# Mutating a minibinder against a Fibrella glyoxalase

The target is a glyoxalase from Fibrella.

Target sequence: MMHDTSQNRDEGLLALRPEVATEPTTSNPAEAFQNGTLRPILKLQNELVLGLFRDYLTKRKQLGLEGRFARLPRPEQEAYIDHSVRTDQKFKNLLVGVVIGQFTTGEWTAFRIDEAELTRRTVQLIVQRLCSQIDLLVH

Starting minibinder: QTFLEVLAELRALHQEYLAKVARAEELRRRAGGGTRAERRELEELEYEIEADAPMMPVLTNRAIRVRAEEIANGQ

Computed backbone of the complex, before any changes:
Amino acid sequence: MMHDTSQNRDEGLLALRPEVATEPTTSNPAEAFQNGTLRPILKLQNELVLGLFRDYLTKRKQLGLEGRFARLPRPEQEAYIDHSVRTDQKFKNLLVGVVIGQFTTGEWTAFRIDEAELTRRTVQLIVQRLCSQIDLLVH
Amino acid sequence: QTFLEVLAELRALHQEYLAKVARAEELRRRAGGGTRAERRELEELEYEIEADAPMMPVLTNRAIRVRAEEIANGQ
């Protein structure tokens, strides 16, 4: 049987995508990509992203009774997440790679056309998702 | 938590940071790269030093916010 390995992978990736809340229709291609590709993938990858950031904090002794992150009030915990993800380029690239790894061939092509903007939106969504789930990080 | 308490925490973080940097520099100077235990200690210190950089502006901004609240409450 002859068929394209890339096409089989793309079909499997799309089959994994969870349903997400309907977003308003948009003519902005970056917003359309965010709503149609990035949000479903981040929902799919939610537990992995949480685990990676929890491991990040653990290695840096930021959790537990003596961990400075764990002792911060919520607004400062959110600021720390934003600063650490934004300034740690290796970790940022790891998290973005977790999302890109779920792209179909067409999604990767679309991403490359506007890579700087779509990377920025991916990072923003990752930070928002981590901040909304801080209780799961500190347990 | 008071403004002075947040400032004390920021000072403690900075002092811890400087001590970690000094210890890491000492370990890097070890001939042959140091023992296995010393190399592990250096790796852990480098993670901790990386954590301190984004924490300093977080605590600075918290000190500012706490002081503004104290002034608004007549303190």

Every structure and binding effect described here is a computed prediction, not a measurement.

## E50→S and R62→F

On the binder's second helix, E50 forms a salt bridge with target R60 but lies near the like-charged target D88. Binder R62 rests against target P73 and pairs with target E76.

Replacing them with serine and phenylalanine greatly reduces predicted binding, and the starting design remains the current lead. The mutant has no reliable bound arrangement. Losing two salt bridges is a plausible cause.

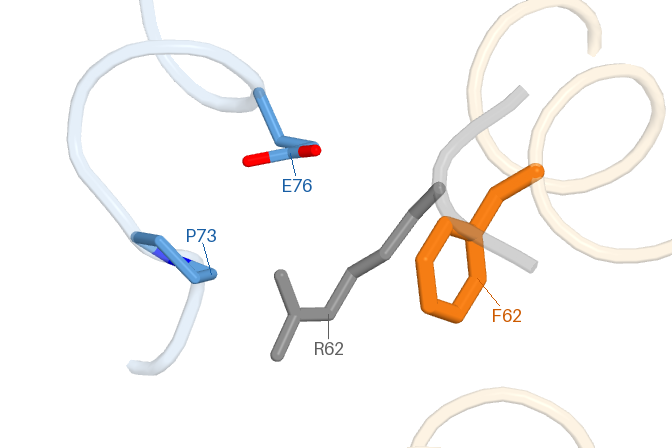
R62→F overlaid on the earlier pose, with the old side chain in gray, the new one in orange, and target P73 and E76 in blue. Dashes in these pictures mark polar contacts in a single prediction; the discussion ignores those that don't recur across predictions.

## R62→F

Here only the arginine beside target P73 and E76 changes. This mutant also ranks far worse than the current lead and cannot be placed with confidence. R62→F is therefore enough to do the damage, suggesting that this design depends on the arginine's salt bridge.

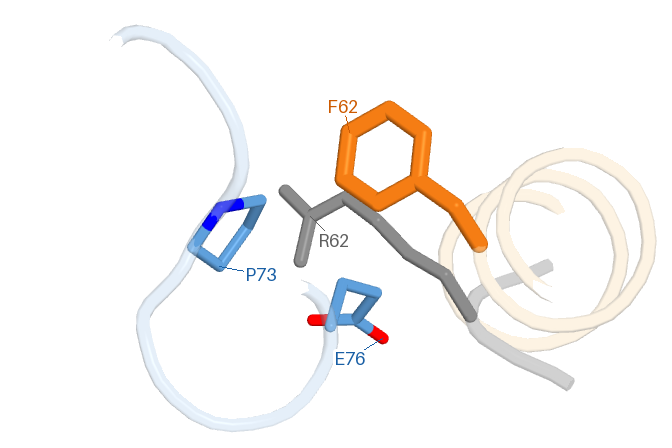
R62→F beside target P73 and E76.

## M55→I

M55, on the binder's second helix, nestles among target R68, L72 and Y80. Isoleucine is predicted to be severely damaging, and no dependable complex emerges. Both residues are hydrophobic, so shape probably matters: a shorter, branched side chain may not reach where flexible methionine does.

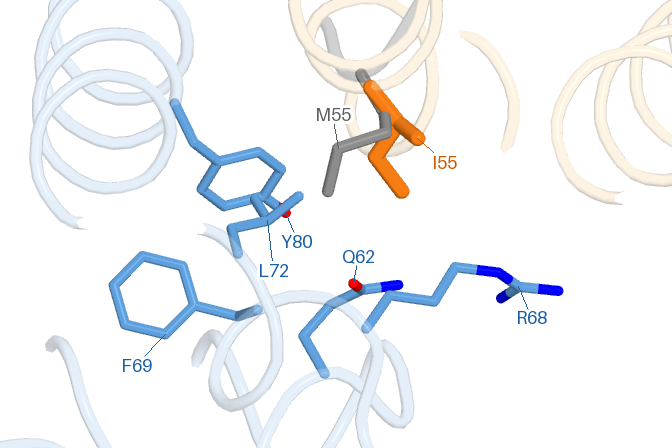
M55→I among target Q62, R68, F69, L72 and Y80.

## L13→Q

From the binder's first helix, L13 leans on target R68. The glutamine mutant scores far below the current lead, and its position on the target is uncertain. Leucine may cover the hydrocarbon stem of the arginine, a role that suits a polar amide poorly.

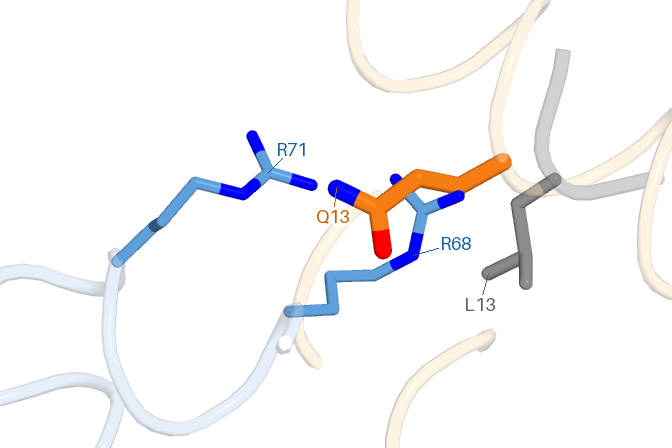
L13→Q overlaid on the earlier pose, near target R68 and R71.

## E9→D and L13→Q

Binder E9 forms salt bridges with target R68 and R71. This mutant shortens it by one carbon and again replaces L13, which touches target R68. Predicted binding is sharply reduced, with no trustworthy pose. Because L13→Q does this alone, the aspartate's effect cannot be judged.

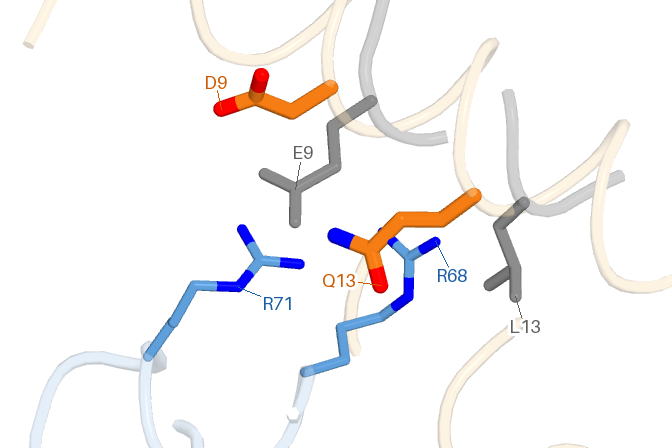
L13→Q and E9→D overlaid on the earlier pose, with target R68 and R71.

## L13→Q and E48→Y

The same glutamine beside target R68 now accompanies a tyrosine at binder E48, a second-helix residue that lies along target K61 and pairs with its charge. The combination is predicted to destabilize the complex greatly. Its contacts are unresolved, and the cost of L13→Q again masks the second mutation.

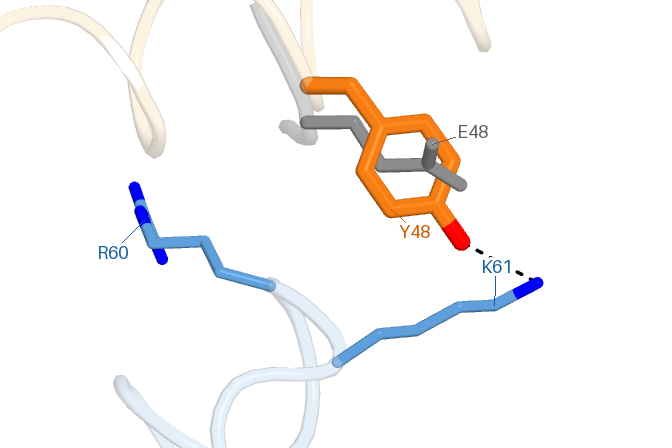
E48→Y beside target R60 and K61.

## E48→M and R65→K

Both positions form salt bridges from the second helix, E48 with target K61 and R65 with target E76. Predicted binding is essentially unchanged, and the mutations are not carried forward.

Binder M48 still touches target K61 and binder K65 keeps its bridge, while binder Y47 loses contact with target K59. The charge at position 48 appears dispensable, and lysine seems an adequate cation at 65.

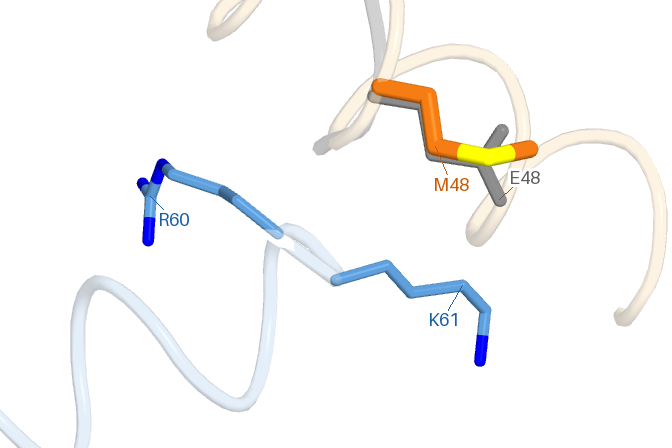
E48→M beside target R60 and K61.

## Y47→D and V58→I

On the second helix, Y47 lies against target K59 and R60, and V58 sits among target E76, A79 and Y80. The pair is predicted to be tolerated without gain, so the current lead stays.

Binder I58 keeps valine's partners, and D47 gains a salt bridge and a backbone hydrogen bond with target R60. Losses elsewhere may offset this: binder E50 no longer pairs with target R60, nor E9 with target R68, and binder A51 leaves target Q62.

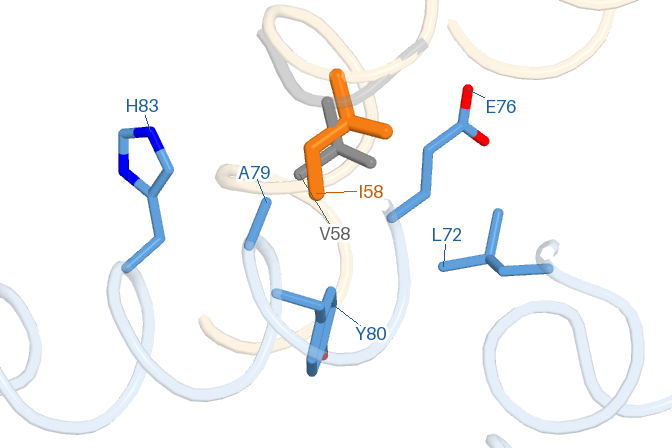
V58→I among target L72, E76, A79, Y80 and H83.

## E48→D and P54→I

Binder E48 pairs with target K61, while P54, within the second helix, touches target Y80 and H83. Predicted binding is improved, and this mutant becomes the current lead.

Binder D48 retains the salt bridge, and I54 adds target S84 to proline's contacts. The gain survives the loss of binder E9's bridge to target R71 and A51's backbone hydrogen bond to target Y80. Isoleucine offers more nonpolar surface and restores the backbone NH that proline lacks, which may steady the helix, but neither mutation is tested alone.

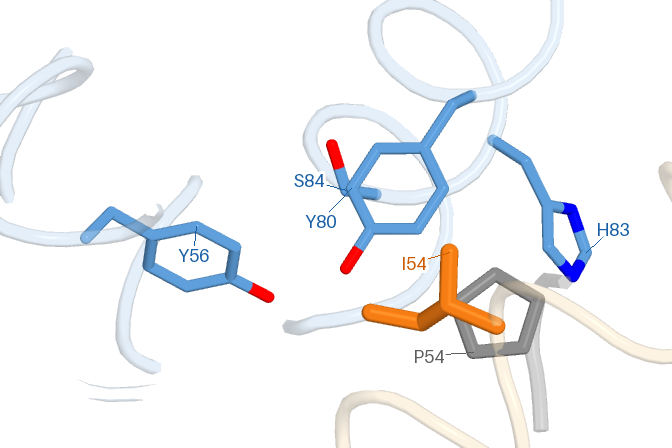
P54→I among target Y56, Y80, H83 and S84.

## E16→I and L59→I

E16, on the first helix, pairs with target R68, while L59, on the second, only grazes target R68 and L72. The mutant ranks worse than the new lead.

Binder I16 makes no lasting contact, and I59 merely brushes target R68. Binder L13 also parts from target R68, and R62 from target P73. A loosened hold on target R68 is the likeliest explanation, though either mutation may contribute.

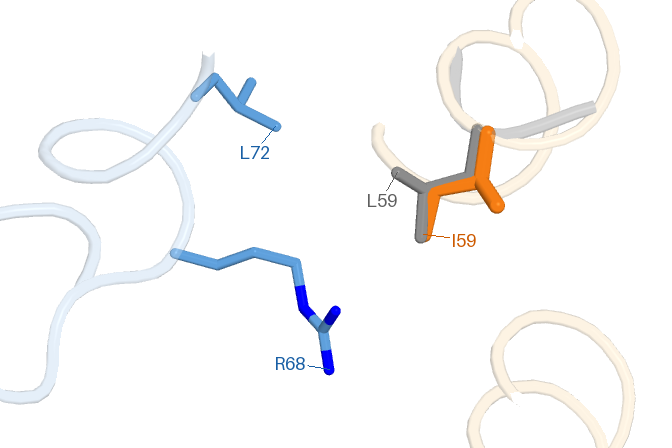
L59→I near target R68 and L72.

## Y47→F and P57→D

In the current lead, Y47 touches target K59 and R60, and P57, farther along the same helix, touches target H83. Together, these mutations are predicted to be highly damaging.

Binder D57 hydrogen-bonds to target H83 and E9 regains target R71, but F47 scarcely reaches target R60 and binder E50 loses its bridge there. Weakening that patch may outweigh the new bonds. Removing a helical proline is evidently no guarantee of improvement.

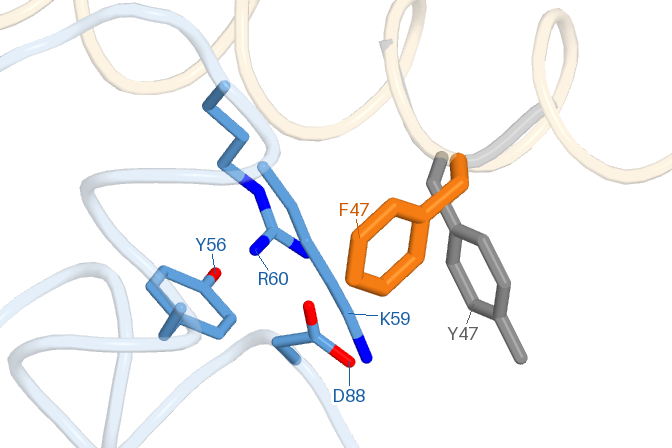
Y47→F with the old binder overlaid on the new pose, near target Y56, K59, R60 and D88.

## V58→E and R62→N

Binder V58 contacts target E76, A79 and Y80, and R62 contacts target P73 and E76. The mutant scores far below the current lead and has no credible pose. It would put a carboxylate in a partly nonpolar site near target E76 while removing a positive partner of that glutamate, and both changes are probably unfavorable.

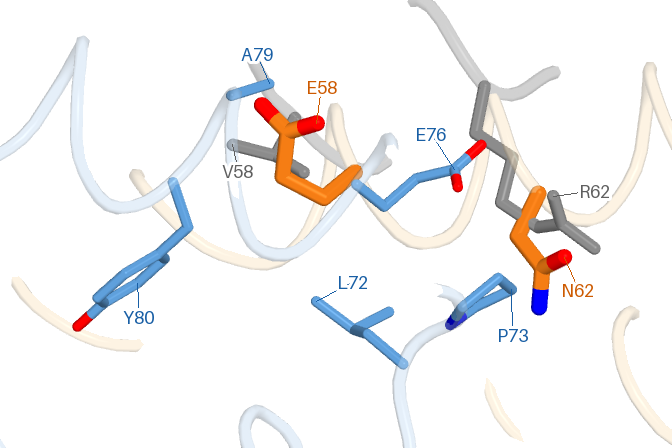
V58→E and R62→N with target L72, P73, E76, A79 and Y80.

## D48→E and V58→A

This mutant restores glutamate opposite target K61 and trims the valine that meets target E76, A79 and Y80. Predicted binding is greatly reduced, leaving the contacts uncertain. Alanine may underfill the valine's site, although the reversion at 48 could share responsibility.

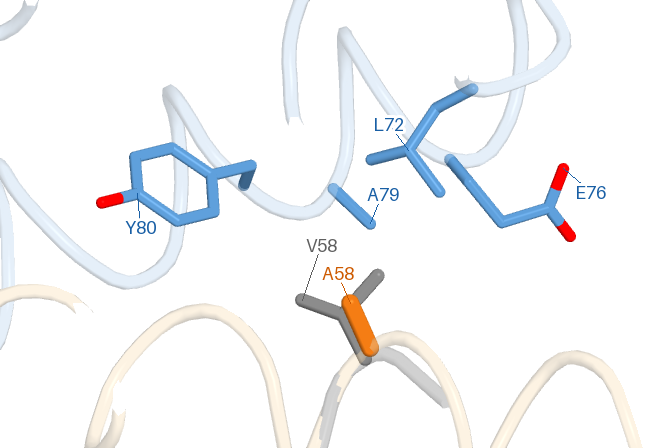
V58→A overlaid on the earlier pose, among target L72, E76, A79 and Y80.

## R62→V

Binder R62 still touches target P73 and pairs with target E76. Valine is predicted to destabilize the complex severely.

It touches only target E76, with no salt bridge. Binder V58 trades target A79 for L72, and binder E9 recovers target R71. Valine seems too small to repay the lost charge pair with packing.

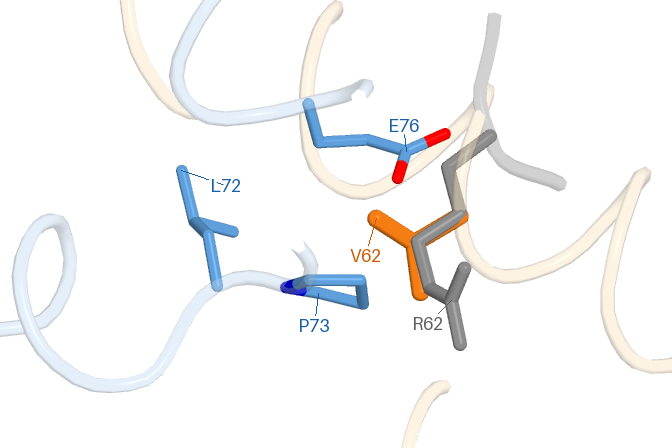
R62→V near target L72, P73 and E76.

## Y47→Q and M55→N

Amides replace binder Y47, beside target K59 and R60, and binder M55, among target R68, L72 and Y80. The mutant ranks far worse and finds no reliable placement. Position 47 has accepted a polar residue before, whereas 55 has rejected even isoleucine, so the short, polar N55 is the stronger suspect.

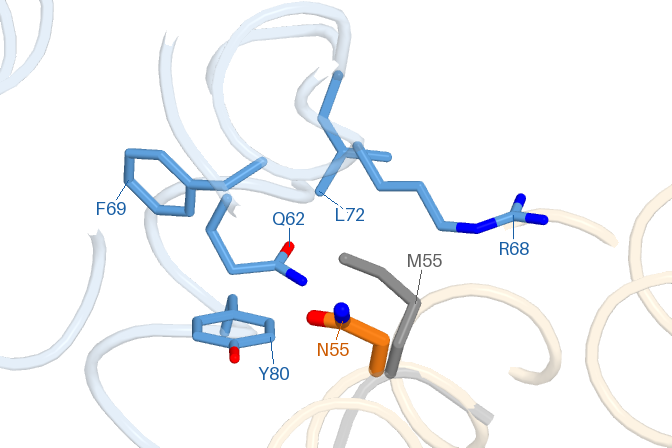
M55→N overlaid on the earlier pose, among target Q62, R68, F69, L72 and Y80.

## R62→F with D48 and I54 in place

Phenylalanine again replaces the arginine at target P73 and E76, now in a lead carrying D48 and I54. This time it is predicted to be advantageous, and the mutant becomes the current lead.

The ring spreads over target L72, P73 and E76, and binder E9 regains its bridge to target R71. A broad aromatic face may compensate for the lost charge where valine cannot. Since the same mutation is damaging in the starting design, the changes at 48 and 54 presumably seat the helix well enough to allow the trade.

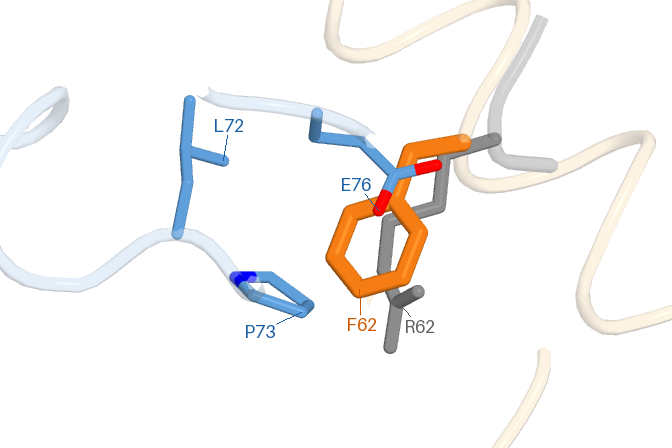
R62→F with target L72, P73 and E76.

## A51→G and N61→E

On the second helix, A51 touches target R60, while N61 has no consistent partner. The mutant scores above the current lead and replaces it.

The backbone of binder G51 hydrogen-bonds to target Y80, and binder E61 hydrogen-bonds to target H83. Binder I54 exchanges target H83 for Y56, and binder F62 loses target L72. Glycine usually costs helix stability but may allow a closer approach here. How the two mutations share the gain is unknown.

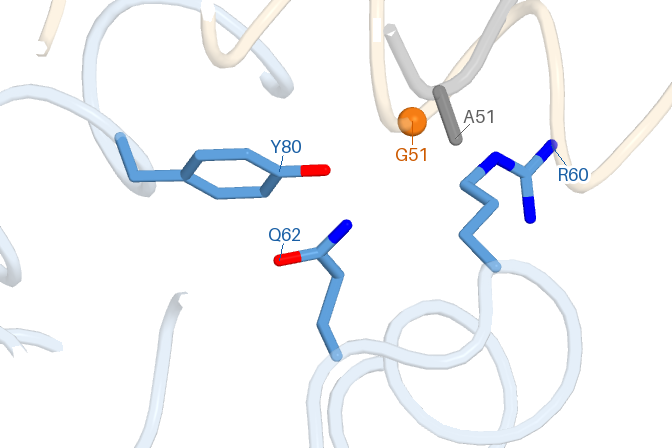
A51→G near target R60, Q62 and Y80.

## What the target favors

The best design carries E48→D, A51→G, P54→I, N61→E and R62→F. It ranks far better than the start, and its interface is confidently predicted.

Final minibinder: QTFLEVLAELRALHQEYLAKVARAEELRRRAGGGTRAERRELEELEYDIEGDAIMMPVLTEFAIRVRAEEIANGQ

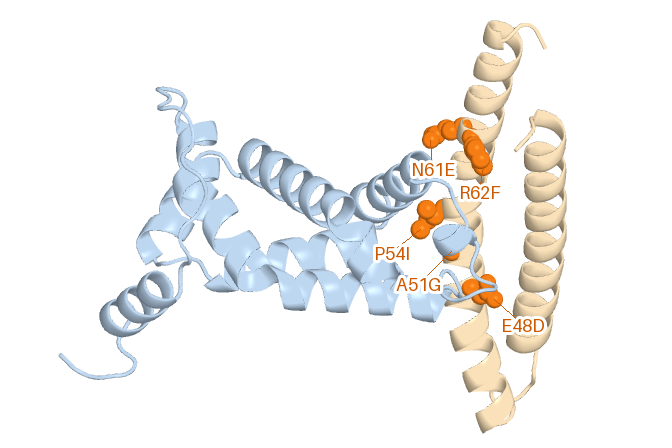
The final complex, with the target in pale blue, the binder in pale orange and side chains that differ from the start as orange spheres.

The predictions favor a nonpolar core on the binder's second helix, gathered around target Y80: isoleucine at 54, methionine at 55, and valine or isoleucine at 58. On the first helix they favor binder L13 flanked by the acidic E9 and E16, all engaging target R68, with E9 also reaching target R71.

Around this core, the preferred binder offers Y47 and E50 to target R60, the G51 backbone to target Y80, E61 to target H83, and a cation at 65 to target E76. Position 48 appears more permissive. Position 62 needs a large side chain: arginine in the starting design, or preferably phenylalanine once D48 and I54 are present.

The predictions argue against glutamine at 13, isoleucine at 55 and valine at 62. On the less certain evidence of paired mutations, they also disfavor removing the acid at 16, combining F47 with D57, a short polar residue at 55, and a small or charged one at 58.